Antibody variants against an excisionase-family DNA-binding protein

The target is a bacterial DNA binding domain-containing protein of the excisionase family.

Target sequence: MTDPTPGPDHPAELLTIGEAAQLLRAPVATLRYWRHLGTGPHSFRLGRRVVYRRDDLHAWIDGQAASGSGVSSGPLDPRLPQ

Starting antibody Fv, with heavy (H:) and light (L:) chains each numbered sequentially: VH: QVQLQESGPGLVKPSETLSLTCTVSGFSITSGYPHWVRQAPGKGLEWLGVIFSDGEAFYNTPFTSRLTISVDTSKNQFSLKLSSVTAADTAVYYCARLSPTFDMHWGQGTLVTVSS VL: EIVLTQSPDFQSVTPKEKVTITCRASQSVGEYLHWYQQKPDQSPKLLIKFASTLASGIPSRFSGSGSGTDFTLTINSLEAEDAATYYCQQLSYPLSTFGQGTKLEIK

Here is the predicted structure of the unmutated complex.
């Protein structure tokens, strides 16, 4: 196994829903709500766990910042009008 | 055509449990997001909660200790139970379905009166 | 909890005039805001979804705009049948919330 072990100075590429919530500064319940509606950052199941890729969280944040001028807390939904 | 129909007793005694059922036709209940909303006479709309197909529910804060929303996928129904009712719970109760495209479809509403 | 504040609470308007109703959210809801019309003794009816998308079957005199915290419903050339109470609803966050309502009457 050549991948580094997660730690304080080497963050994991895959995050749990709790870790994703902390990164977004949002409640875990909000991320669960978003997953139910199909909104919010991309997530997937790895076995029985829900995980987020760090890059997907950052891409979602970047999309929020572009649409909301850096103040937005709303999710980005592809069903929204362009 | 999506149709939602509320059913249940129109009169409930104080301190008892208000119990309503919403029957959905035109779509499987698992293809959308069931909501309950109420409206006291002469007042505005008050969101009560939503339930998802895995049974996870989100409730409006004042109701978290008294409200239960549940689904019965085999009957294409979802239900509301509100315990320990008072006259303040007298309202028209609406069931509603938020579709995957975020359209909202409403039942016709049913008046529930809480009186001795 | 996200509080939605509508303005005005009540408005008496002349037919054919342009009517503007506002909804202000206590924090950003993106574009996850719906507008509803409710006539007496009827269920609410969806007018606008996602802040600006006209719902199926709704006349083109209705329009919506805004994102984030400030939203507007516009009725361009009011008709007598538009007398009703109007509500905004945010769907971005649990717990979903409604505005307090805006009642429109015809002069």
């Amino acid at each position: 196994m050549t991948d580094p072990t997660p730690g304080p100075d080497h963050p994991a590429e895959l995050l749990t829903i709790g870790e994703a919530a902390q990164l977004l500064r949002a409640p875990v319940a909000t991320l669960r709500y978003w997953r139910h509606l199909g909104t919010g950052p991309h997530s997937f199941r790895l076995g029985r766990r829900v995980v987020y890729r760090r890059d997907d969280l950052h891409a979602w944040i970047d999309g929020q910042a572009a649409s909301g001028s850096g103040v937005s807390s709303g999710p980005l939904d592809p069903r929204l009008p362009q | 055509q999506v149709q939602l129909q509320e059913s249940g007793p129109g009169l409930v005694k104080p301190s008892e449990t208000l119990s309503l059922t919403c029957t959905v036709s035109g779509f499987s209940i698992t293809s959308g997001y069931p909501h309950w909303v109420r409206q006291a006479p002469g007042k505005g709309l008050e969101w009560l909660g939503v339930i998802f197909s895995d049974g996870e529910a989100f409730y409006n804060t004042p109701f978290t200790s008294r409200l239960t929303i549940s689904v019965d996928t085999s009957k294409n129904q979802f239900s509301l139970k509100l315990s320990s009712v008072t006259a303040a719970d007298t309202a028209v109760y609406y069931c509603a379905r938020l579709s995957p495209t975020f359209d909202m479809h409403w039942g016709q509403g049913t008046l529930v009166t809480v009186s001795s | 909890e996200i509080v939605l504040t509508q303005s005005p609470d009540f408005q008496s308007v002349t037919p054919k005039e342009k009517v503007t109703i506002t909804c202000r959210a206590s924090q950003s809801v993106g574009e996850y805001l719906h507008w509803y019309q409710q006539k007496p003794d009827q269920s609410p009816k969806l007018l606008i979804k996602f802040a600006s998308t006209l719902a199926s079957g709704i006349p083109s005199r209705f329009s919506g705009s805004g994102s984030g915290t400030d939203f507007t419903l516009t009725i361009n050339s009011l008709e007598a049948e538009d007398a009703a109470t109007y509500y905004c609803q945010q769907l971005s966050y649990p717990l979903s919330t409604f505005g307090q309502g805006t009642k429109l009457e015809i002069k």

All structures and binding changes described here are computed predictions, and none is confirmed by measurement.

1. H:Y33L in CDR-H1 and H:E56K in CDR-H2 together give a large predicted loss. In the starting design, H:Tyr33 hydrogen-bonds to the backbone of target His36 and rests against Leu37, while H:Glu56 forms a salt bridge with target Arg32 and a hydrogen bond with His36. The variant has no reliable modelled placement. Leucine lacks the hydroxyl, and lysine would bring positive charge near an arginine, so either mutation could be responsible. The starting design remains the incumbent, the best so far.

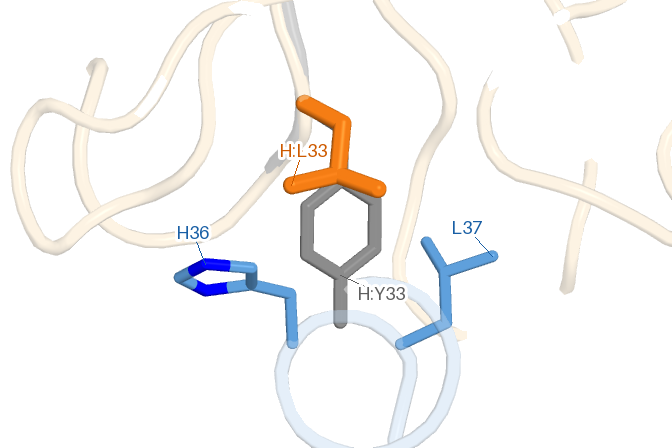
H:Y33L laid onto the incumbent's pose near target His36 and Leu37, with the old side chain gray, the new one orange and target residues blue. Here and below, any dashes link polar atoms that lie close in one sampled model; the description keeps to bonds found in a majority of the models.

2. With L:S28N in CDR-L1 and L:S92T in CDR-L3, the variant badly underperforms in silico. L:Ser28 only grazes target Val71, whereas the backbone of L:Ser92 hydrogen-bonds to target Trp34. Threonine's branch close to the main chain might disturb that bond, but the new complex is too uncertain to show this, and the asparagine may also contribute.

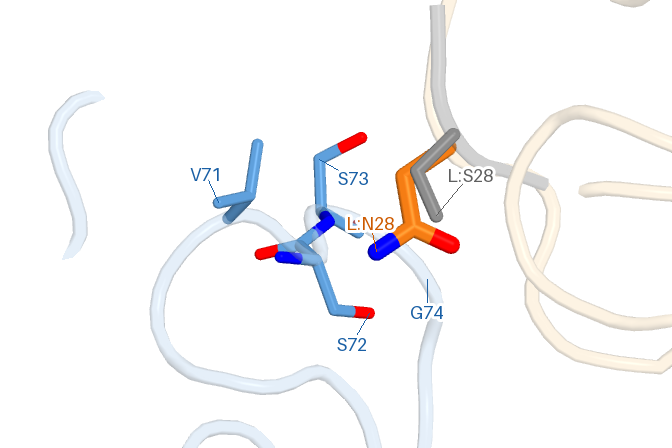
L:S28N laid onto the incumbent's pose, with target Val71, Ser72, Ser73 and Gly74.

3. The same positions take L:S28R and L:S92R, for a predicted gain. L:Arg92 keeps the backbone bond to target Trp34, packs against that tryptophan and adds a hydrogen bond to the backbone of target Thr39. The longer side chain seems to reach surface that serine cannot. L:Arg28 merely brushes target Gln64, Ser67 and Gly68. The antibody also shifts, and H:Phe102 in CDR-H3 gains contact with target Thr39. Both mutations are carried forward.

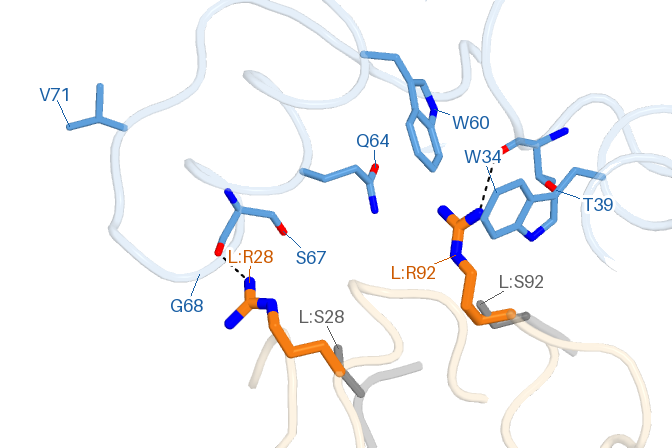
L:S92R and L:S28R with target Trp34, Thr39, Trp60, Gln64, Ser67, Gly68 and Val71.

4. H:D54Y, alone in CDR-H2, is predicted to be severely damaging. H:Asp54 makes only glancing contact with target His36, and the tyrosine variant cannot be placed with confidence. So light a contact does not explain the result. The ring may be too bulky here, or the aspartate may help shape the loop that presents H:Phe52 and H:Glu56. The aspartate stays.

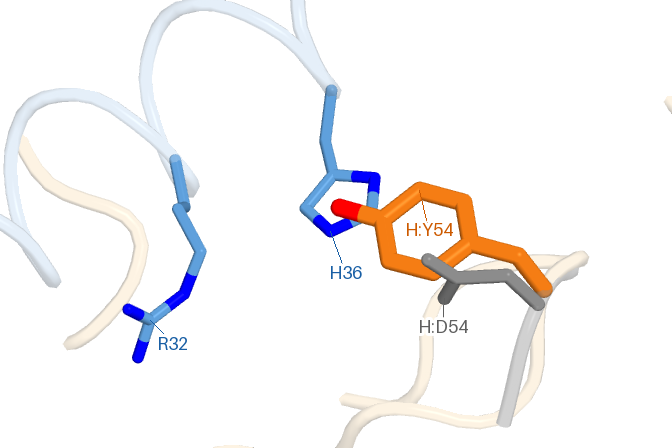
H:D54Y laid onto the incumbent's pose, with target Arg32 and His36.

5. H:E56D, combined with L:F50H in CDR-L2, is predicted to be tolerated, without displacing the incumbent. As the pose adjusts, H:Asp56 retains the salt bridge to target Arg32 and the hydrogen bond to His36, though it loses glutamate's packing against Arg32. L:His50 gives up the contact that phenylalanine makes with target Leu80. This suggests that charge matters more than length at H:56, and that the L:50 contact is dispensable here.

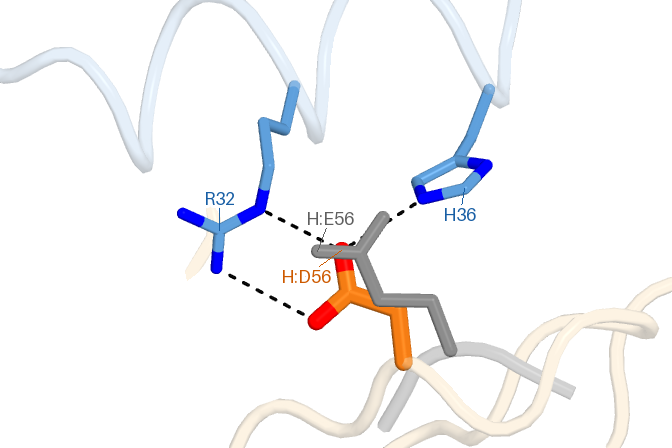
H:E56D with target Arg32 and His36.

6. L:R28S restores the starting serine and leaves predicted binding about the same. Where arginine skims target Gln64, Ser67 and Gly68, serine skims only Gly68. Because this variant differs from the start by L:S92R alone, it points to L:Arg92 as the source of the predicted gain in variant 3. The incumbent keeps L:Arg28.

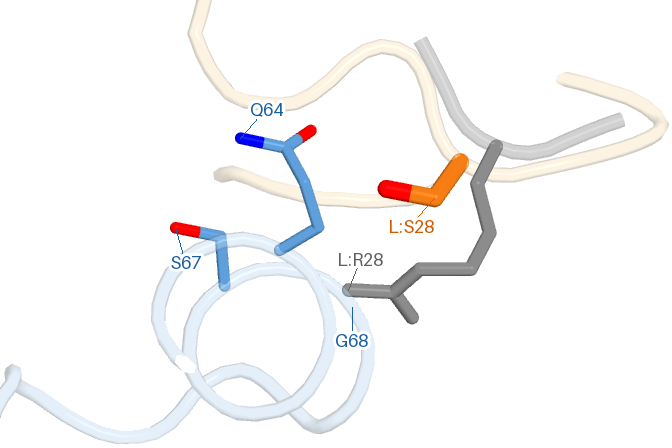
L:R28S with target Gln64, Ser67 and Gly68.

7. L:E31L in CDR-L1 and L:F50V make the antibody more likely to bind, by the model. L:Glu31 has no persistent partner, whereas leucine packs against target Leu76. Valine at L:50 loses phenylalanine's contact with target Leu80. Replacing a charged group with a nonpolar one beside a leucine is a plausible benefit, although neither mutation is tested alone. Both pass into the new incumbent.

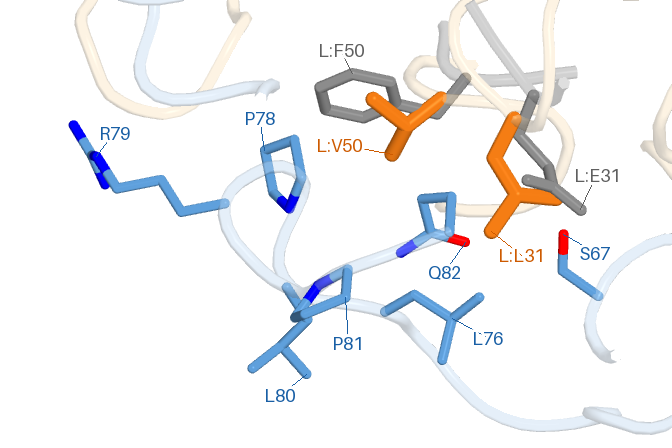
L:F50V and L:E31L with target Ser67, Leu76, Pro78, Arg79, Leu80, Pro81 and Gln82.

8. Two CDR-H2 mutations, H:D54E and H:F58I, produce a large predicted loss and are dropped. H:Glu54 touches target His36 as lightly as aspartate does. H:Phe58 spans target Ala29 and Tyr33, but isoleucine reaches only Tyr33, and nearby H:Phe52 loses its contact with target Leu37. A broad ring probably covers this helical surface better than a branched chain, though the longer acid at H:54 could also unsettle the loop.

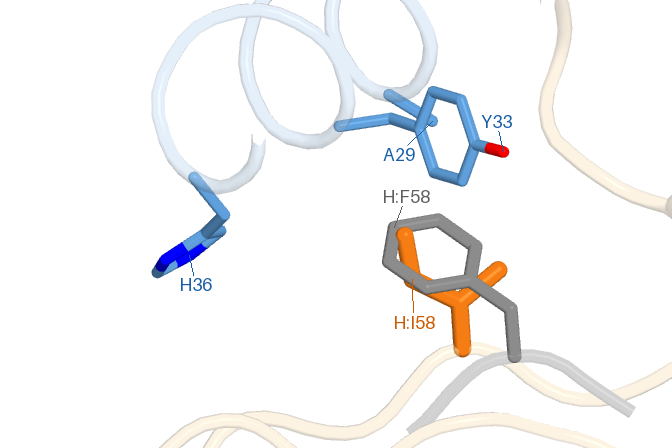
H:F58I with target Ala29, Tyr33 and His36.

9. The variant carrying H:Y33L and L:R92L underperforms in silico by a wide margin. In the incumbent, H:Tyr33 bonds to the backbone of target His36 and lies against His36 and Leu37. L:Arg92 now hydrogen-bonds to target Gln64 as well as Thr39 and Trp34. Leucine side chains cannot form hydrogen bonds, and no dependable pose emerges. H:Y33L has appeared in both this variant and variant 1, which casts suspicion on it without isolating its effect.

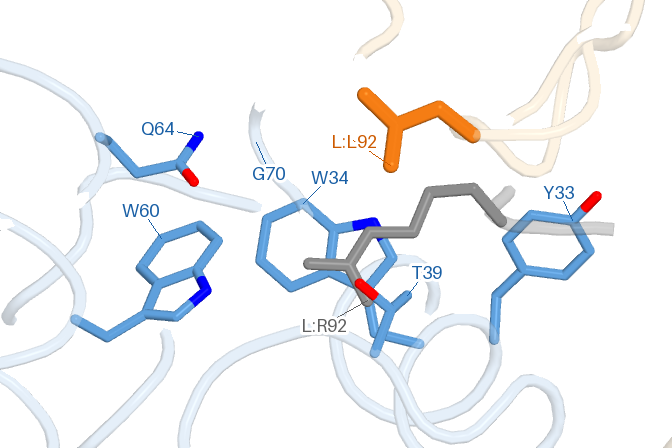
L:R92L with target Tyr33, Trp34, Thr39, Trp60, Gln64 and Gly70.

10. Pairing H:F58V with L:R92Q leaves the antibody far less likely to bind, by the model. Its position on the target is unresolved, so only the old contacts offer guidance. Valine has much less surface than phenylalanine for covering target Ala29 and Tyr33, echoing variant 8. Glutamine is shorter than arginine and may miss its bonds to target Thr39 and Gln64. Neither mutation is kept.

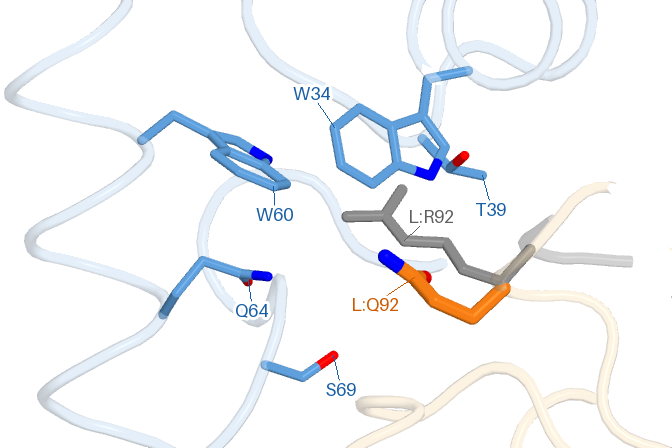
L:R92Q with target Trp34, Thr39, Trp60, Gln64 and Ser69.

11. L:R28S, now made in the background of L:Leu31 and L:Val50, is predicted to be neutral. Arginine here lies against target Gly68, while serine makes no lasting contact. Elsewhere, L:Lys49 gains a contact with target Pro81. As in variant 6, the arginine at this peripheral position appears to add little, and the incumbent stands.

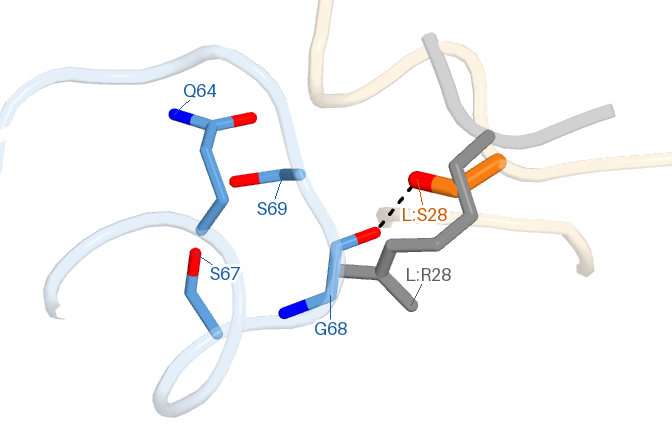
L:R28S with target Gln64, Ser67, Gly68 and Ser69.

12. L:R28Q with the CDR-L3 mutation L:Y93M brings a steep predicted loss. In the incumbent, L:Arg28 contacts target Gly68, and L:Tyr93 sits against target Thr30 and Trp34. The variant yields no trustworthy arrangement to compare. Since L:28 can do without arginine, exchanging a rigid ring for flexible methionine is the likelier cause, but the glutamine cannot be excluded. Both are discarded.

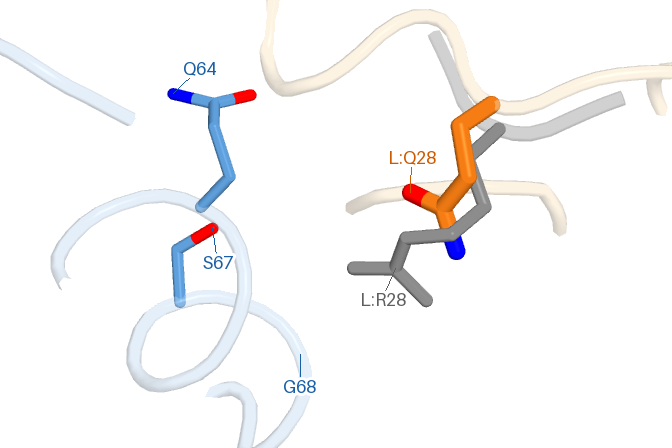
L:R28Q laid onto the incumbent's pose, with target Gln64, Ser67 and Gly68.

13. L:Y32R in CDR-L1, together with L:Y93F, is predicted to be highly damaging. The original L:Tyr32 packs against target Thr39, and L:Tyr93 against target Thr30 and Trp34; where their replacements would sit is uncertain. Phenylalanine removes only a hydroxyl, whereas arginine replaces an aromatic face with a flexible, charged chain. Chemistry therefore points more toward L:Y32R, though the pair does not separate them. The incumbent is unchanged.

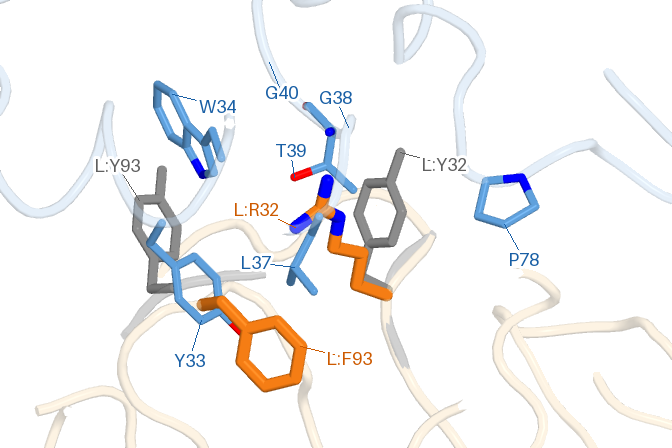
L:Y32R and L:Y93F laid onto the incumbent's pose, with target Tyr33, Trp34, Leu37, Gly38, Thr39, Gly40 and Pro78.

14. L:Y93S on its own roughly matches the incumbent in silico and is not adopted. Tyrosine's packing against target Thr30 and Trp34 disappears, the antibody repositions, and the backbone of L:Ser93 hydrogen-bonds to target Tyr33. L:Arg92 also loses its bond to target Gln64. A ring at L:93 thus seems optional, so its removal alone cannot account for variant 12. Perhaps a small side chain permits an adjustment that methionine does not.

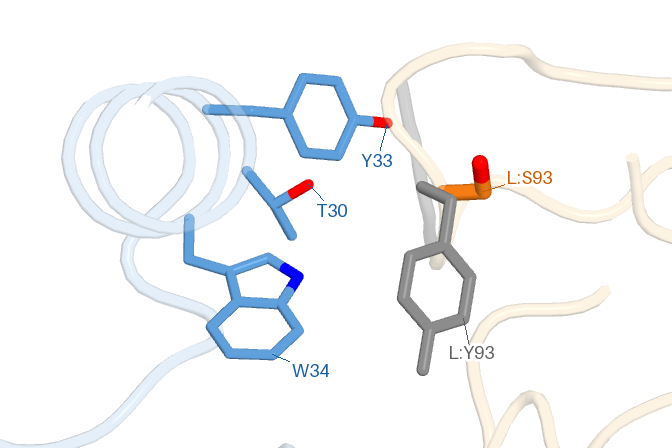
L:Y93S with target Thr30, Tyr33 and Trp34.

15. The single mutation L:R92F is predicted to be advantageous. Phenylalanine preserves the backbone bond to target Trp34 and trades arginine's hydrogen bonds to target Thr39 and Gln64 for packing against Trp34, Thr39 and Trp60. A site bordered by tryptophans probably suits an aromatic ring, which buries nonpolar surface without the cost of stripping water from a charge. The leucine in variant 9 comes with H:Y33L, so it cannot show whether other nonpolar residues would serve. L:Phe92 joins the incumbent.

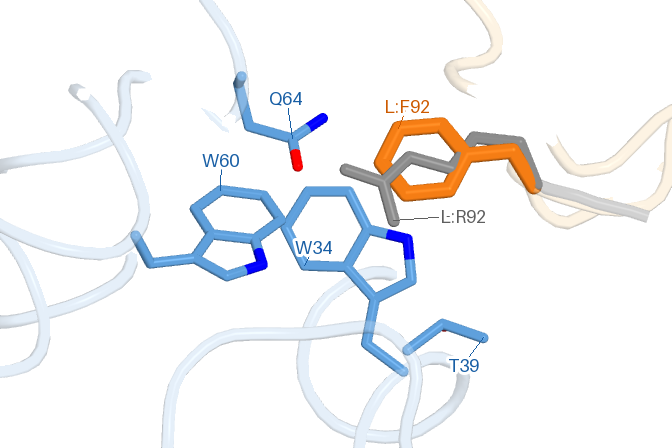
L:R92F with target Trp34, Thr39, Trp60 and Gln64.

16. L:G30R in CDR-L1 and the reversion L:V50F give no appreciable predicted change. L:Gly30 has no stable contact, while arginine packs against target Gln64 and hydrogen-bonds to it. L:Val50 reaches target Leu80 in this incumbent, as does the restored phenylalanine. The new hydrogen bond may only repay the cost of ordering a long side chain, or the mutations may offset each other. Neither is retained.

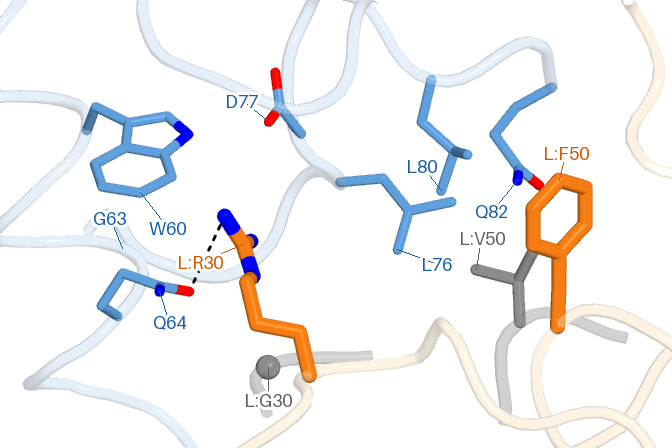
L:G30R and L:V50F with target Trp60, Gly63, Gln64, Leu76, Asp77, Leu80 and Gln82.

The best design overall is variant 15, which far outperforms the start in silico and differs from it by L:S28R, L:E31L, L:F50V and L:S92F. Its interface is modelled with confidence.

Final sequence: VH: QVQLQESGPGLVKPSETLSLTCTVSGFSITSGYPHWVRQAPGKGLEWLGVIFSDGEAFYNTPFTSRLTISVDTSKNQFSLKLSSVTAADTAVYYCARLSPTFDMHWGQGTLVTVSS VL: EIVLTQSPDFQSVTPKEKVTITCRASQRVGLYLHWYQQKPDQSPKLLIKVASTLASGIPSRFSGSGSGTDFTLTINSLEAEDAATYYCQQLFYPLSTFGQGTKLEIK

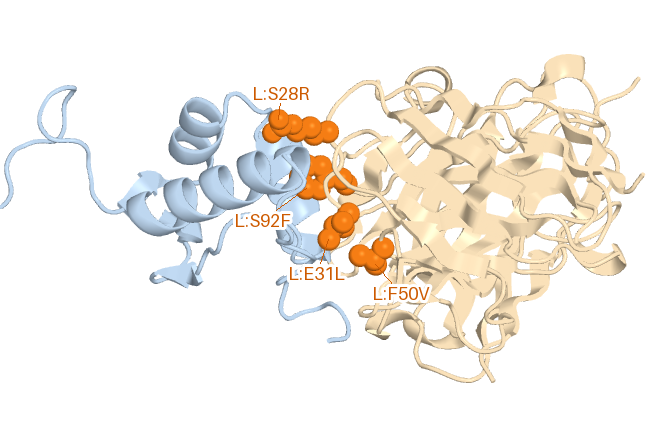
The whole final complex, with the target pale blue, the binder pale orange and side chains that differ from the start as orange spheres.

The predictions favor a largely aromatic surface over the target's helical stretch from Ala29 to Leu37. H:Tyr33 bonds to the backbone of target His36, H:Phe52 covers target Tyr33, His36 and Leu37, and H:Phe58 covers target Ala29 and Tyr33. Beside them, an acid at H:56, either glutamate or aspartate, pairs with target Arg32. H:Phe102 and L:Tyr32 extend the packing to target Thr39 and Leu80, with the tyrosine also bonding to target Asp77.

In CDR-L3, the backbones of L:91 and L:92 bond to target Tyr33 and Trp34, while L:Pro94 rests on target Thr30 and Tyr33. The clearest predicted preference is at L:92, where arginine improves on serine, and phenylalanine, against target Trp34 and Trp60, improves on arginine. L:Leu31 and L:Val50 are favored as a pair, although the leucine's contact is not among those of the final interface. Serine is tolerated at L:28 and L:93.

The predictions argue against tyrosine at H:54. Less directly, because the evidence comes from paired mutations, they also disfavor aliphatic replacements for H:Tyr33 or H:Phe58, positive charge at H:56 or L:32, threonine at L:92 and methionine at L:93.